# Antibody Fv variants against a DAHP synthase ferredoxin-like domain-containing protein

The target is the DAHP synthase ferredoxin-like domain-containing protein from Prosthecochloris.

Target sequence: MGLENFIVQVNNRCSRQEFASIIDNVRKAGGEIVAQLPDQSTLIITIESSLKKQIEAMPLVELVGGIRIQPKPLRRIQVRQRSTQ

Starting Fv, with VH and VL each numbered sequentially: VH: EVQLVESGGGLVQPGRSLRLSCTASGFTVGDRLMSWVRQAPGKGLEWVAEIKAKILGGHTEYAESVKGRFTISRDDSKSIVYLQMNSLRTEDTALYYCTRIGQIDVENYTIYLMYMDVWGKGTTVTVSS VL: DIQMTQSPSSVSASVGDRVTITCRASQSISDLLNWYQQKPGKAPKLLIRAASALQSGVPSRFSGSGSGTDFTLTISSLQPEDFASYFCQQGYSTPYTFGGGTKVEME

The predicted pose of the binder on its target:
């Protein structure tokens, strides 16, 4: 249907290697990783809504839910943007 | 502990004004989206107004039924959200809840979960002659 | 505005019954549908977010399903504490709109 944003929660006993594997599989499915929160066993992704069930079916994935994302405003835009490489 | 406590409800005549207060504790009210939701006696829930977090400019939105008559605002130093209700009508009679919208903060994004994660107990407004 | 049509408006049921409540959106809302429980004299309590995700502390007898326009809340075996009103709410766009509610009451 179109690109949508999702929160993905994984089993809290998931290893860092297993978490990275989930990220790889999201990318292989055509998803974009918006944020990684490994200490909370959580990913924020953008993917075609028709592919939500494929993500839900992945081992160790316990929840895939729709969300809304807002970028934070930058405080020192010119200096900070140039310093990040 | 996160808590929302509403006050300021009462019995008023149509055409009059009333100001509701919502005292928040356990979080910074200016960092969140805050809303008012009302429930008429024996009826369902109706979203009334929302004030955005400060980093989103503090913009407000209103349900069409109250637009032009109600104003949502906040005082961050007192941790209070207000609902100023002018030109009250009998159909404004309801229990008014203060609510907080669910949110996750990450480095460059705020993620809104688009549900009301905290509700107050409500304050009753009765508009009748 | 997105209209949320909830049915039935009430259900008479006994402890142990399976209860199914439906909610229909006037346009696709993806899975941005939440369910609340409200007991008499109390504020609503979030049960399910994103159509199917149970909130922490919510018993597993509650489940949600659906996507797009059609959504279902199911209580697999009704318990005495489940007699309450239930509301769906779309979180897709403002104004956030609620279904009309379903009162689950003792038969």
């Amino acid at each position: 249907m179109g690109l949508e944003n999702f929160i993905v929660q994984v089993n809290n006993r998931c290893s860092r290697q297993e978490f990275a594997s989930i990220i790889d599989n999201v990318r292989k499915a055509g998803g974009e990783i918006v944020a990684q929160l490994p200490d909370q066993s959580t990913l924020i992704i953008t993917i075609e809504s028709s592919l939500k069930k494929q993500i839900e079916a992945m081992p160790l994935v316990e929840l895939v839910g729709g969300i809304r994302i807002q970028p934070k405003p930058l405080r020192r835009i010119q200096v900070r943007q140039r310093s990040t490489q | 502990e996160v808590q929302l406590v509403e006050s300021g409800g009462g019995l008023v005549q149509p055409g009059r004004s009333l100001r509701l207060s919502c005292t928040a504790s356990g979080f910074t009210v200016g960092d969140r989206l805050m809303s008012w939701v009302r429930q008429a006696p024996g009826k369902g829930l109706e979203w009334v107004a929302e004030i955005k977090a400060k980093i989103l400019g503090g913009h407000t939105e209103y349900a069409e039924s109250v637009k032009g008559r109600f104003t949502i605002s906040r005082d961050d130093s007192k941790s209070i959200v207000y609902l100023q209700m002018n030109s009250l009508r009998t159909e404004d009679t309801a229990l008014y809840y203060c609510t907080r919208i669910g949110q996750i903060d990450v480095e460059n994004y705020t993620i809104y979960l688009m549900y009301m994660d905290v509700w107050g107990k409500g304050t009753t407004v009765t508009v009748s002659s | 505005d997105i209209q949320m049509t909830q049915s039935p408006s009430s259900v008479s049921a006994s402890v142990g019954d399976r209860v199914t409540i439906t909610c229909r959106a006037s346009q696709s809302i993806s899975d941005l549908l939440n369910w609340y429980q409200q007991k008499p004299g109390k504020a609503p309590k979030l049960l399910i977010r994103a159509a199917s995700a149970l909130q922490s502390g919510v018993p597993s007898r509650f489940s949600g399903s659906g996507s797009g326009t059609d959504f279902t809340l199911t209580i697999s075996s009704l318990q005495p504490e489940d007699f309450a009103s239930y509301f769906c709410q779309q979180g897709y766009s403002t104004p956030y709109t609620f279904g009309g509610g379903t009162k689950v009451e003792m038969e």

All structures and binding outcomes described here are computed predictions, not measurements.

## 1. VH Y109->D

Changing VH Y109 to aspartate in CDR-H3 sends computed binding down from that of the starting design, which remains the incumbent. An aromatic ring gives way to a short acid, but neither version is placed reliably on the target, so contacts cannot explain the loss.

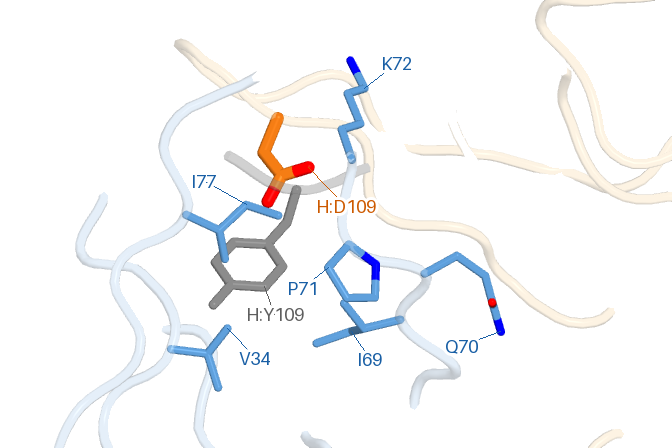
VH Y109->D near target V34, I69 and P71, with the old side chain gray, the new one orange and target residues blue. Only one of the repeated predictions is pictured each time, with dashes for its possible hydrogen bonds; the description keeps to bonds found in a majority of the models.

## 2. VH M114->E

VH M114->E, also in CDR-H3, is computed to be unfavorable. A negative charge replaces a flexible hydrophobic side chain. The binding geometry is uncertain before and after, leaving the cause open.

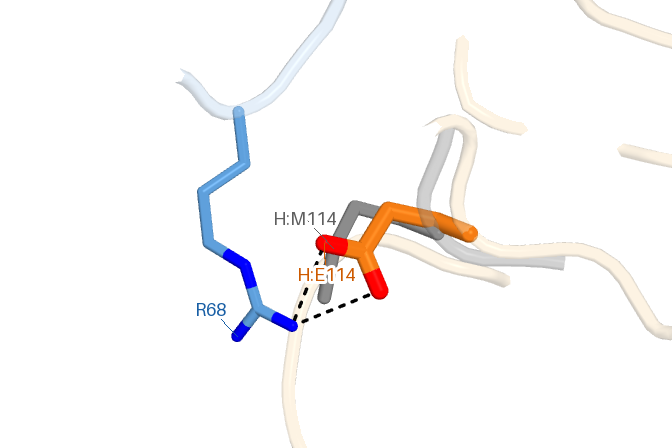
VH M114->E beside target R68.

## 3. VL D31->E

Computed binding goes down with VL D31->E in CDR-L1. Glutamate keeps the charge and extends it by a methylene, but there is no dependable model of either complex to show why that matters.

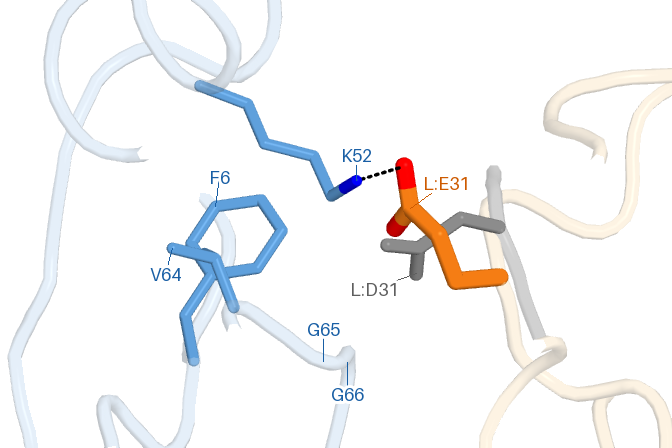
VL D31->E with target K52, G65 and G66.

## 4. VL L32->W

VL L32->W in CDR-L1 leaves computed binding about level. Unlike the incumbent, this variant takes up a defined position, with the broad indole ring against target strand residues G66 and R68. That brings no clear advantage, and leucine stays.

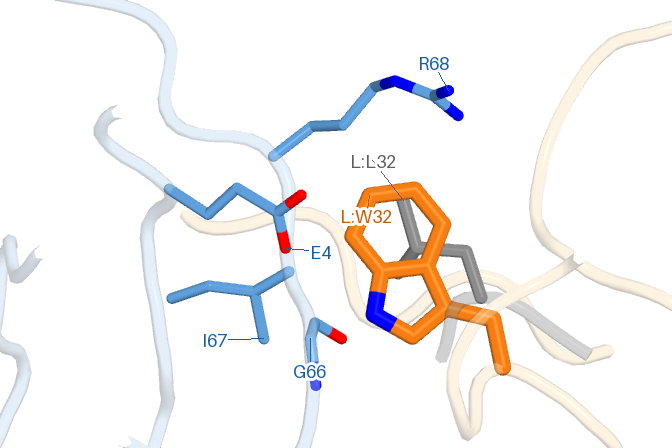
VL L32->W among target E4, G66, I67 and R68.

## 5. VL R49->Y

The framework change VL R49->Y lowers computed binding. It trades a positive charge for a neutral aromatic ring. Neither version docks convincingly, so the loss cannot be traced to a particular interaction.

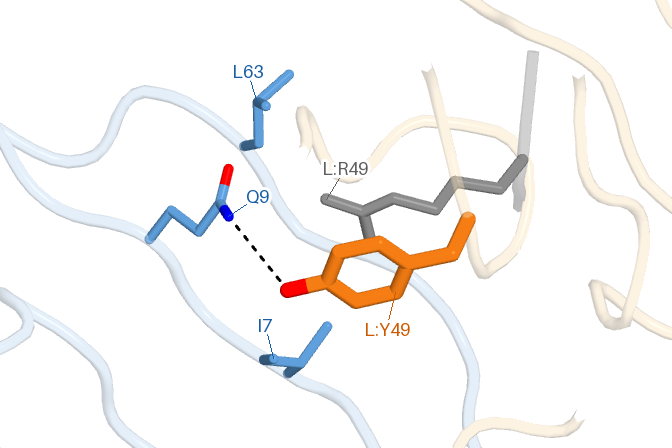
VL R49->Y near target I7, Q9 and L63.

## 6. VH N108->G

With VH N108->G in CDR-H3, computed binding falls. Glycine removes the amide side chain and may loosen the loop, though no reliable contacts are available to support that inference.

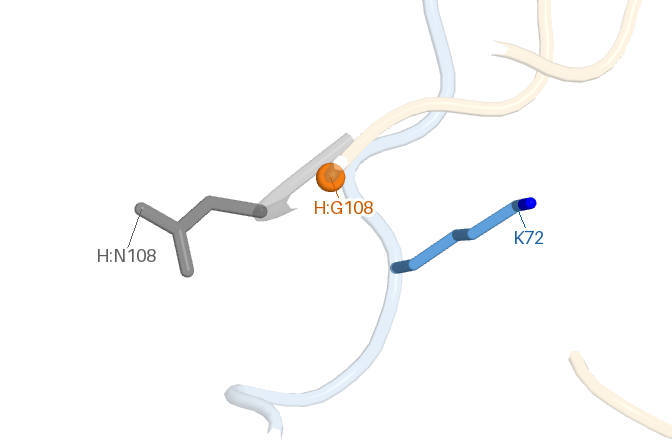
VH N108->G with target K72.

## 7. VH I111->D

Aspartate in place of VH I111 is computed to be unfavorable, so the starting design is still the incumbent. CDR-H3 loses a branched hydrophobic group and gains a charge that is costly to bury. Whether burial is the problem is unclear, since both placements are uncertain.

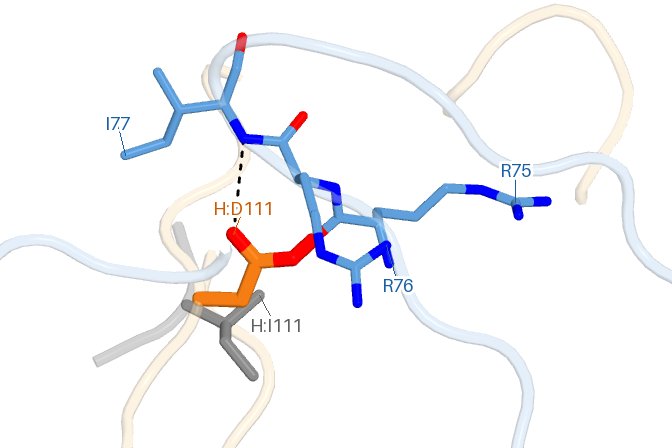
VH I111->D near target R75, R76 and I77, with the old binder laid onto the new pose.

## 8. VH I55->S

Computed binding goes up with VH I55->S in CDR-H2, and this variant becomes the incumbent. The Fv now has a defined position, in which serine just grazes target loop residue P73. So light a contact hardly explains the gain; removing the branched isoleucine may let CDR-H2 settle against the target.

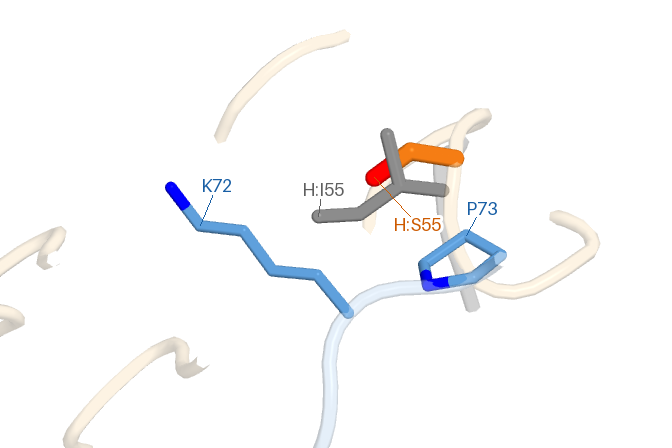
VH I55->S beside target K72 and P73.

## 9. VH L56->Y

VH L56->Y, at the next CDR-H2 position, is computed to be favorable and is carried forward. Leucine rests only against target Q70. Tyrosine keeps that contact, hydrogen bonds to the Q70 backbone and reaches target K72 and P73, while VH Y112 gains a hydrogen bond to target Q70. A flat ring with a polar tip seems to suit this place where a target strand runs into a loop.

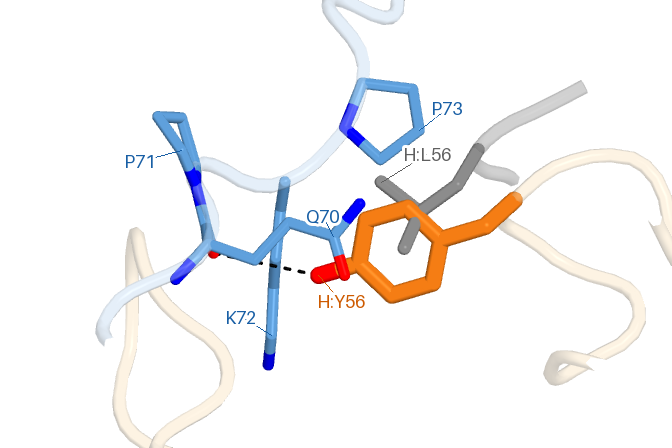
VH L56->Y along target Q70, P71, K72 and P73.

## 10. VH S55->R and VH V106->T

Together, VH S55->R in CDR-H2 and VH V106->T in CDR-H3 raise computed binding sharply, and both enter the incumbent. Arginine lies more fully against target P73 than serine does, despite bringing its positive charge near target K72. Threonine, similar in shape to valine, preserves the contacts with target A35 and L37 and the backbone hydrogen bond to K72. VH Y56 also gains a hydrogen bond to the backbone of target P71. A closer fit around this loop may explain the gain, but neither change can be credited alone.

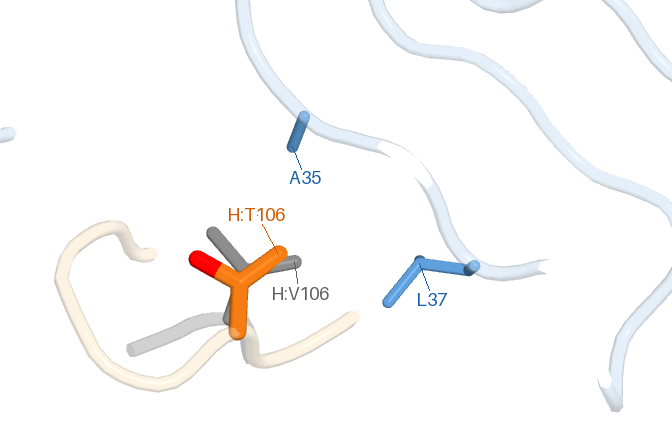
VH V106->T with target A35 and L37.

## 11. VH M114->F

VH M114->F sends computed binding far down. In the incumbent, this CDR-H3 methionine leans on target R68; with phenylalanine, the Fv no longer has a reliable placement. The rigid ring probably cannot fit a space that a flexible chain can.

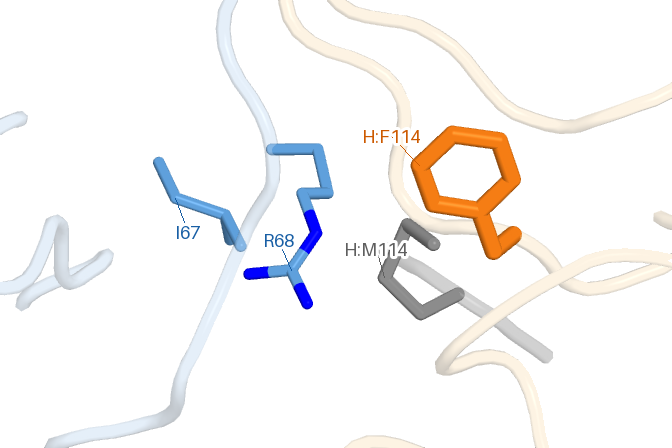
VH M114->F near target I67 and R68.

## 12. VH L113->P

Proline in place of VH L113 in CDR-H3 is computed to be strongly unfavorable. Leucine only brushes target I7 and I67, and proline only brushes G66 and I67, so direct contacts say little. Proline restricts the backbone and may distort the loop beside VH Y112, which does engage the target.

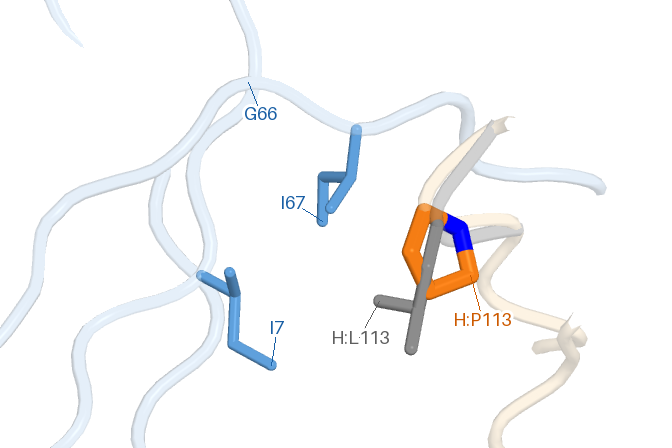
VH L113->P with target I7, G66 and I67.

## 13. VL A53->G

With VL A53->G in CDR-L2, computed binding rises, giving a new incumbent. Alanine sits against target L63, whereas glycine scarcely reaches it, and VL D31 gains contact with target G65. Removing the methyl group may let VL sit better along this strand.

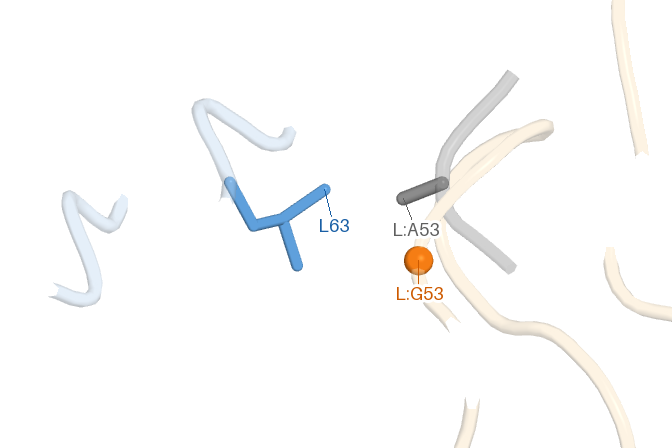
VL A53->G beside target L63.

## 14. VH N108->L

Computed binding is essentially unchanged by VH N108->L, and the incumbent keeps asparagine. Either residue forms a main-chain hydrogen bond with the backbone of target K72, which plausibly explains the tolerance. The loss with glycine in variant 6, although in a different background, suggests that backbone flexibility still matters here.

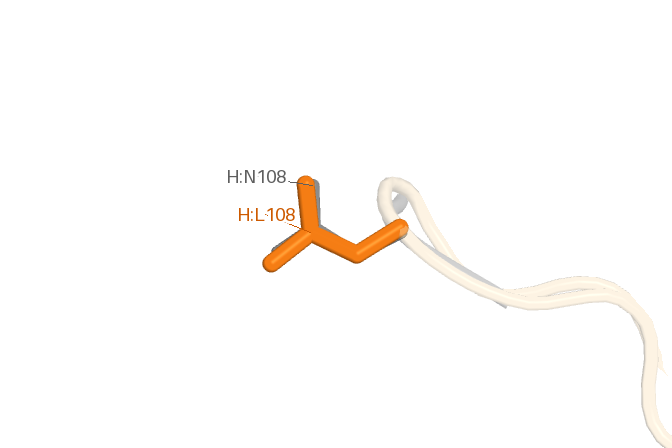
VH N108->L, with no target residue close enough to be drawn.

## 15. VL D31->S and VL R49->Y

Combining VL D31->S in CDR-L1 with VL R49->Y in the framework produces a large drop in computed binding. Aspartate forms a salt bridge with target helix residue K52, touches G65 and hydrogen bonds to the G66 backbone; serine offers only a hydrogen bond to K52. Tyrosine, like arginine, hydrogen bonds to target Q9 and contacts L63, and it adds packing against Q9.

Elsewhere, VL A50 meets target L63 and VL Y96 gains a hydrogen bond to target R68, while VH Y112 loses its hydrogen bond to target Q70. The missing salt bridge is a plausible cost, but VL R49->Y is also unfavorable alone in variant 5, so both changes may contribute.

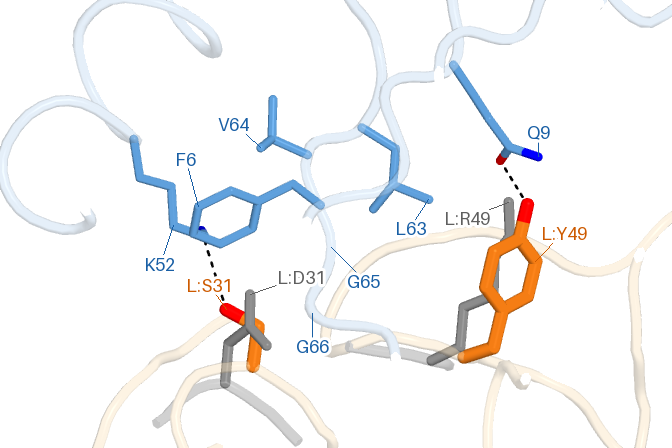
VL D31->S and VL R49->Y with target Q9, K52, L63, G65 and G66.

## 16. VH I111->G

VH I111->G in CDR-H3 is computed to be unfavorable. Isoleucine nestles against target I44, I67 and I69, while glycine merely skims I67, R68 and I69. VH I104 and L113 gain contacts with target L37 and I67, respectively, but VH D105 and Y112 lose their packing against target K72 and R68. These adjustments apparently cannot make up for uncovering the hydrophobic patch.

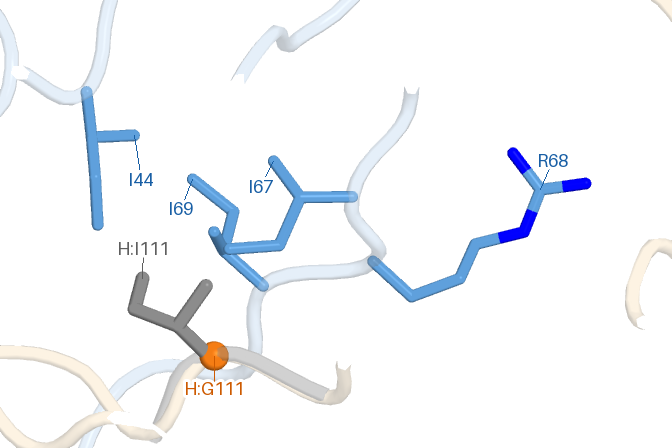
VH I111->G among target I44, I67, R68 and I69.

## 17. VH Y56->L

Computed binding falls steeply with VH Y56->L, which restores the starting residue. Tyrosine spans target Q70, P71 and P73 and hydrogen bonds to the backbone of Q70 and P71; leucine retains only the packing against Q70. VH Y112 also loses its packing against target Q70. VH R55 no longer sits near the like charge of target K72, but any relief seems too small to compensate.

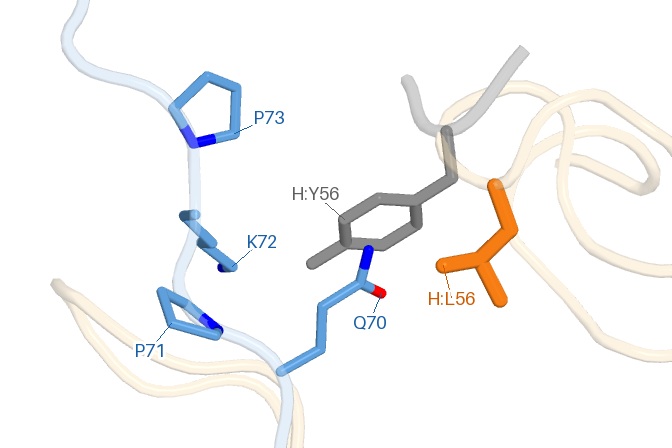
VH Y56->L along target Q70, P71, K72 and P73.

## 18. VH Y56->T

VH Y56->T is computed to be highly unfavorable, so tyrosine stays. Threonine touches target Q70 but makes none of tyrosine's hydrogen bonds to the backbone and misses P71 and P73. VH Y112 loses its packing against target R68. A hydroxyl alone seems insufficient without the reach and surface of the ring.

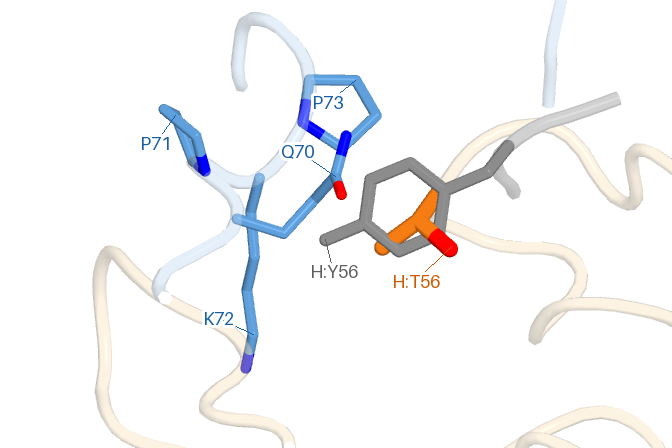
VH Y56->T beside target Q70, P71, K72 and P73.

## The final design

The best design overall is variant 13. It carries VH I55->R (by way of serine), VH L56->Y, VH V106->T and VL A53->G. Its computed binding is far above that of the start, and its interface is predicted with confidence.

Final sequence: VH: EVQLVESGGGLVQPGRSLRLSCTASGFTVGDRLMSWVRQAPGKGLEWVAEIKAKRYGGHTEYAESVKGRFTISRDDSKSIVYLQMNSLRTEDTALYYCTRIGQIDTENYTIYLMYMDVWGKGTTVTVSS VL: DIQMTQSPSSVSASVGDRVTITCRASQSISDLLNWYQQKPGKAPKLLIRAASGLQSGVPSRFSGSGSGTDFTLTISSLQPEDFASYFCQQGYSTPYTFGGGTKVEME

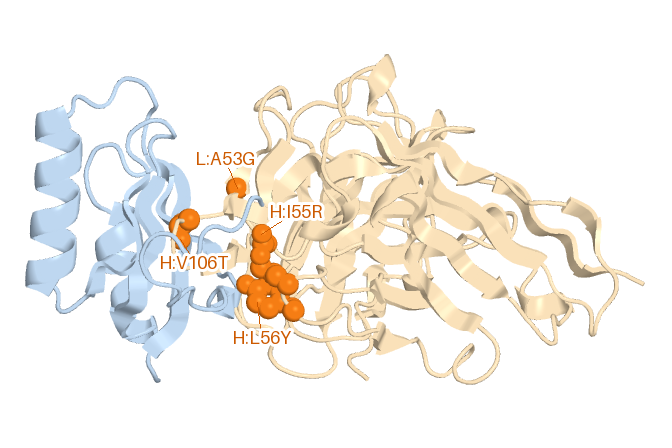
The whole final complex, with the target pale blue, the binder pale orange and the side chains that differ from the start as orange spheres.

## What this target wants from a binder

The predictions favor a CDR-H3 that pairs backbone to backbone with the target, through VH N108, T110 and Y112 opposite target K72, Q70 and R68. Hydrophobic surface accompanies this pairing: VH I111 covers target I44, I67 and I69, VH Y109 meets target V34, I69 and P71, and the compact VH T106 rests against target A35 and L37. The acidic VH D105 forms a salt bridge with target K72, and the flexible VH M114 lies against target R68.

In CDR-H2, the clearest preference is for tyrosine at VH 56, whose ring and hydroxyl suit target Q70, P71 and P73. Arginine at VH 55 is accommodated beside target K72 despite the shared charge, though its contribution is not separated from that of VH T106.

On the VL side, the favored design has aspartate at 31 to reach target K52 and the G66 backbone, arginine at 49 against target Q9 and L63, and glycine at 53 next to target L63. VL L32, A50 and Y92 add contacts with target G66, G65 and R68, respectively.

The predictions argue against leucine or threonine at VH 56, glycine at VH 111, proline at VH 113, phenylalanine at VH 114, and VL D31->S combined with R49->Y. In the starting background, where the geometry is uncertain, they also disfavor the acids tried at VH 109, 111 and 114, glycine at VH 108, glutamate at VL 31 and tyrosine at VL 49. Extra hydrophobic surface at VH 108 or VL 32 brings no computed benefit.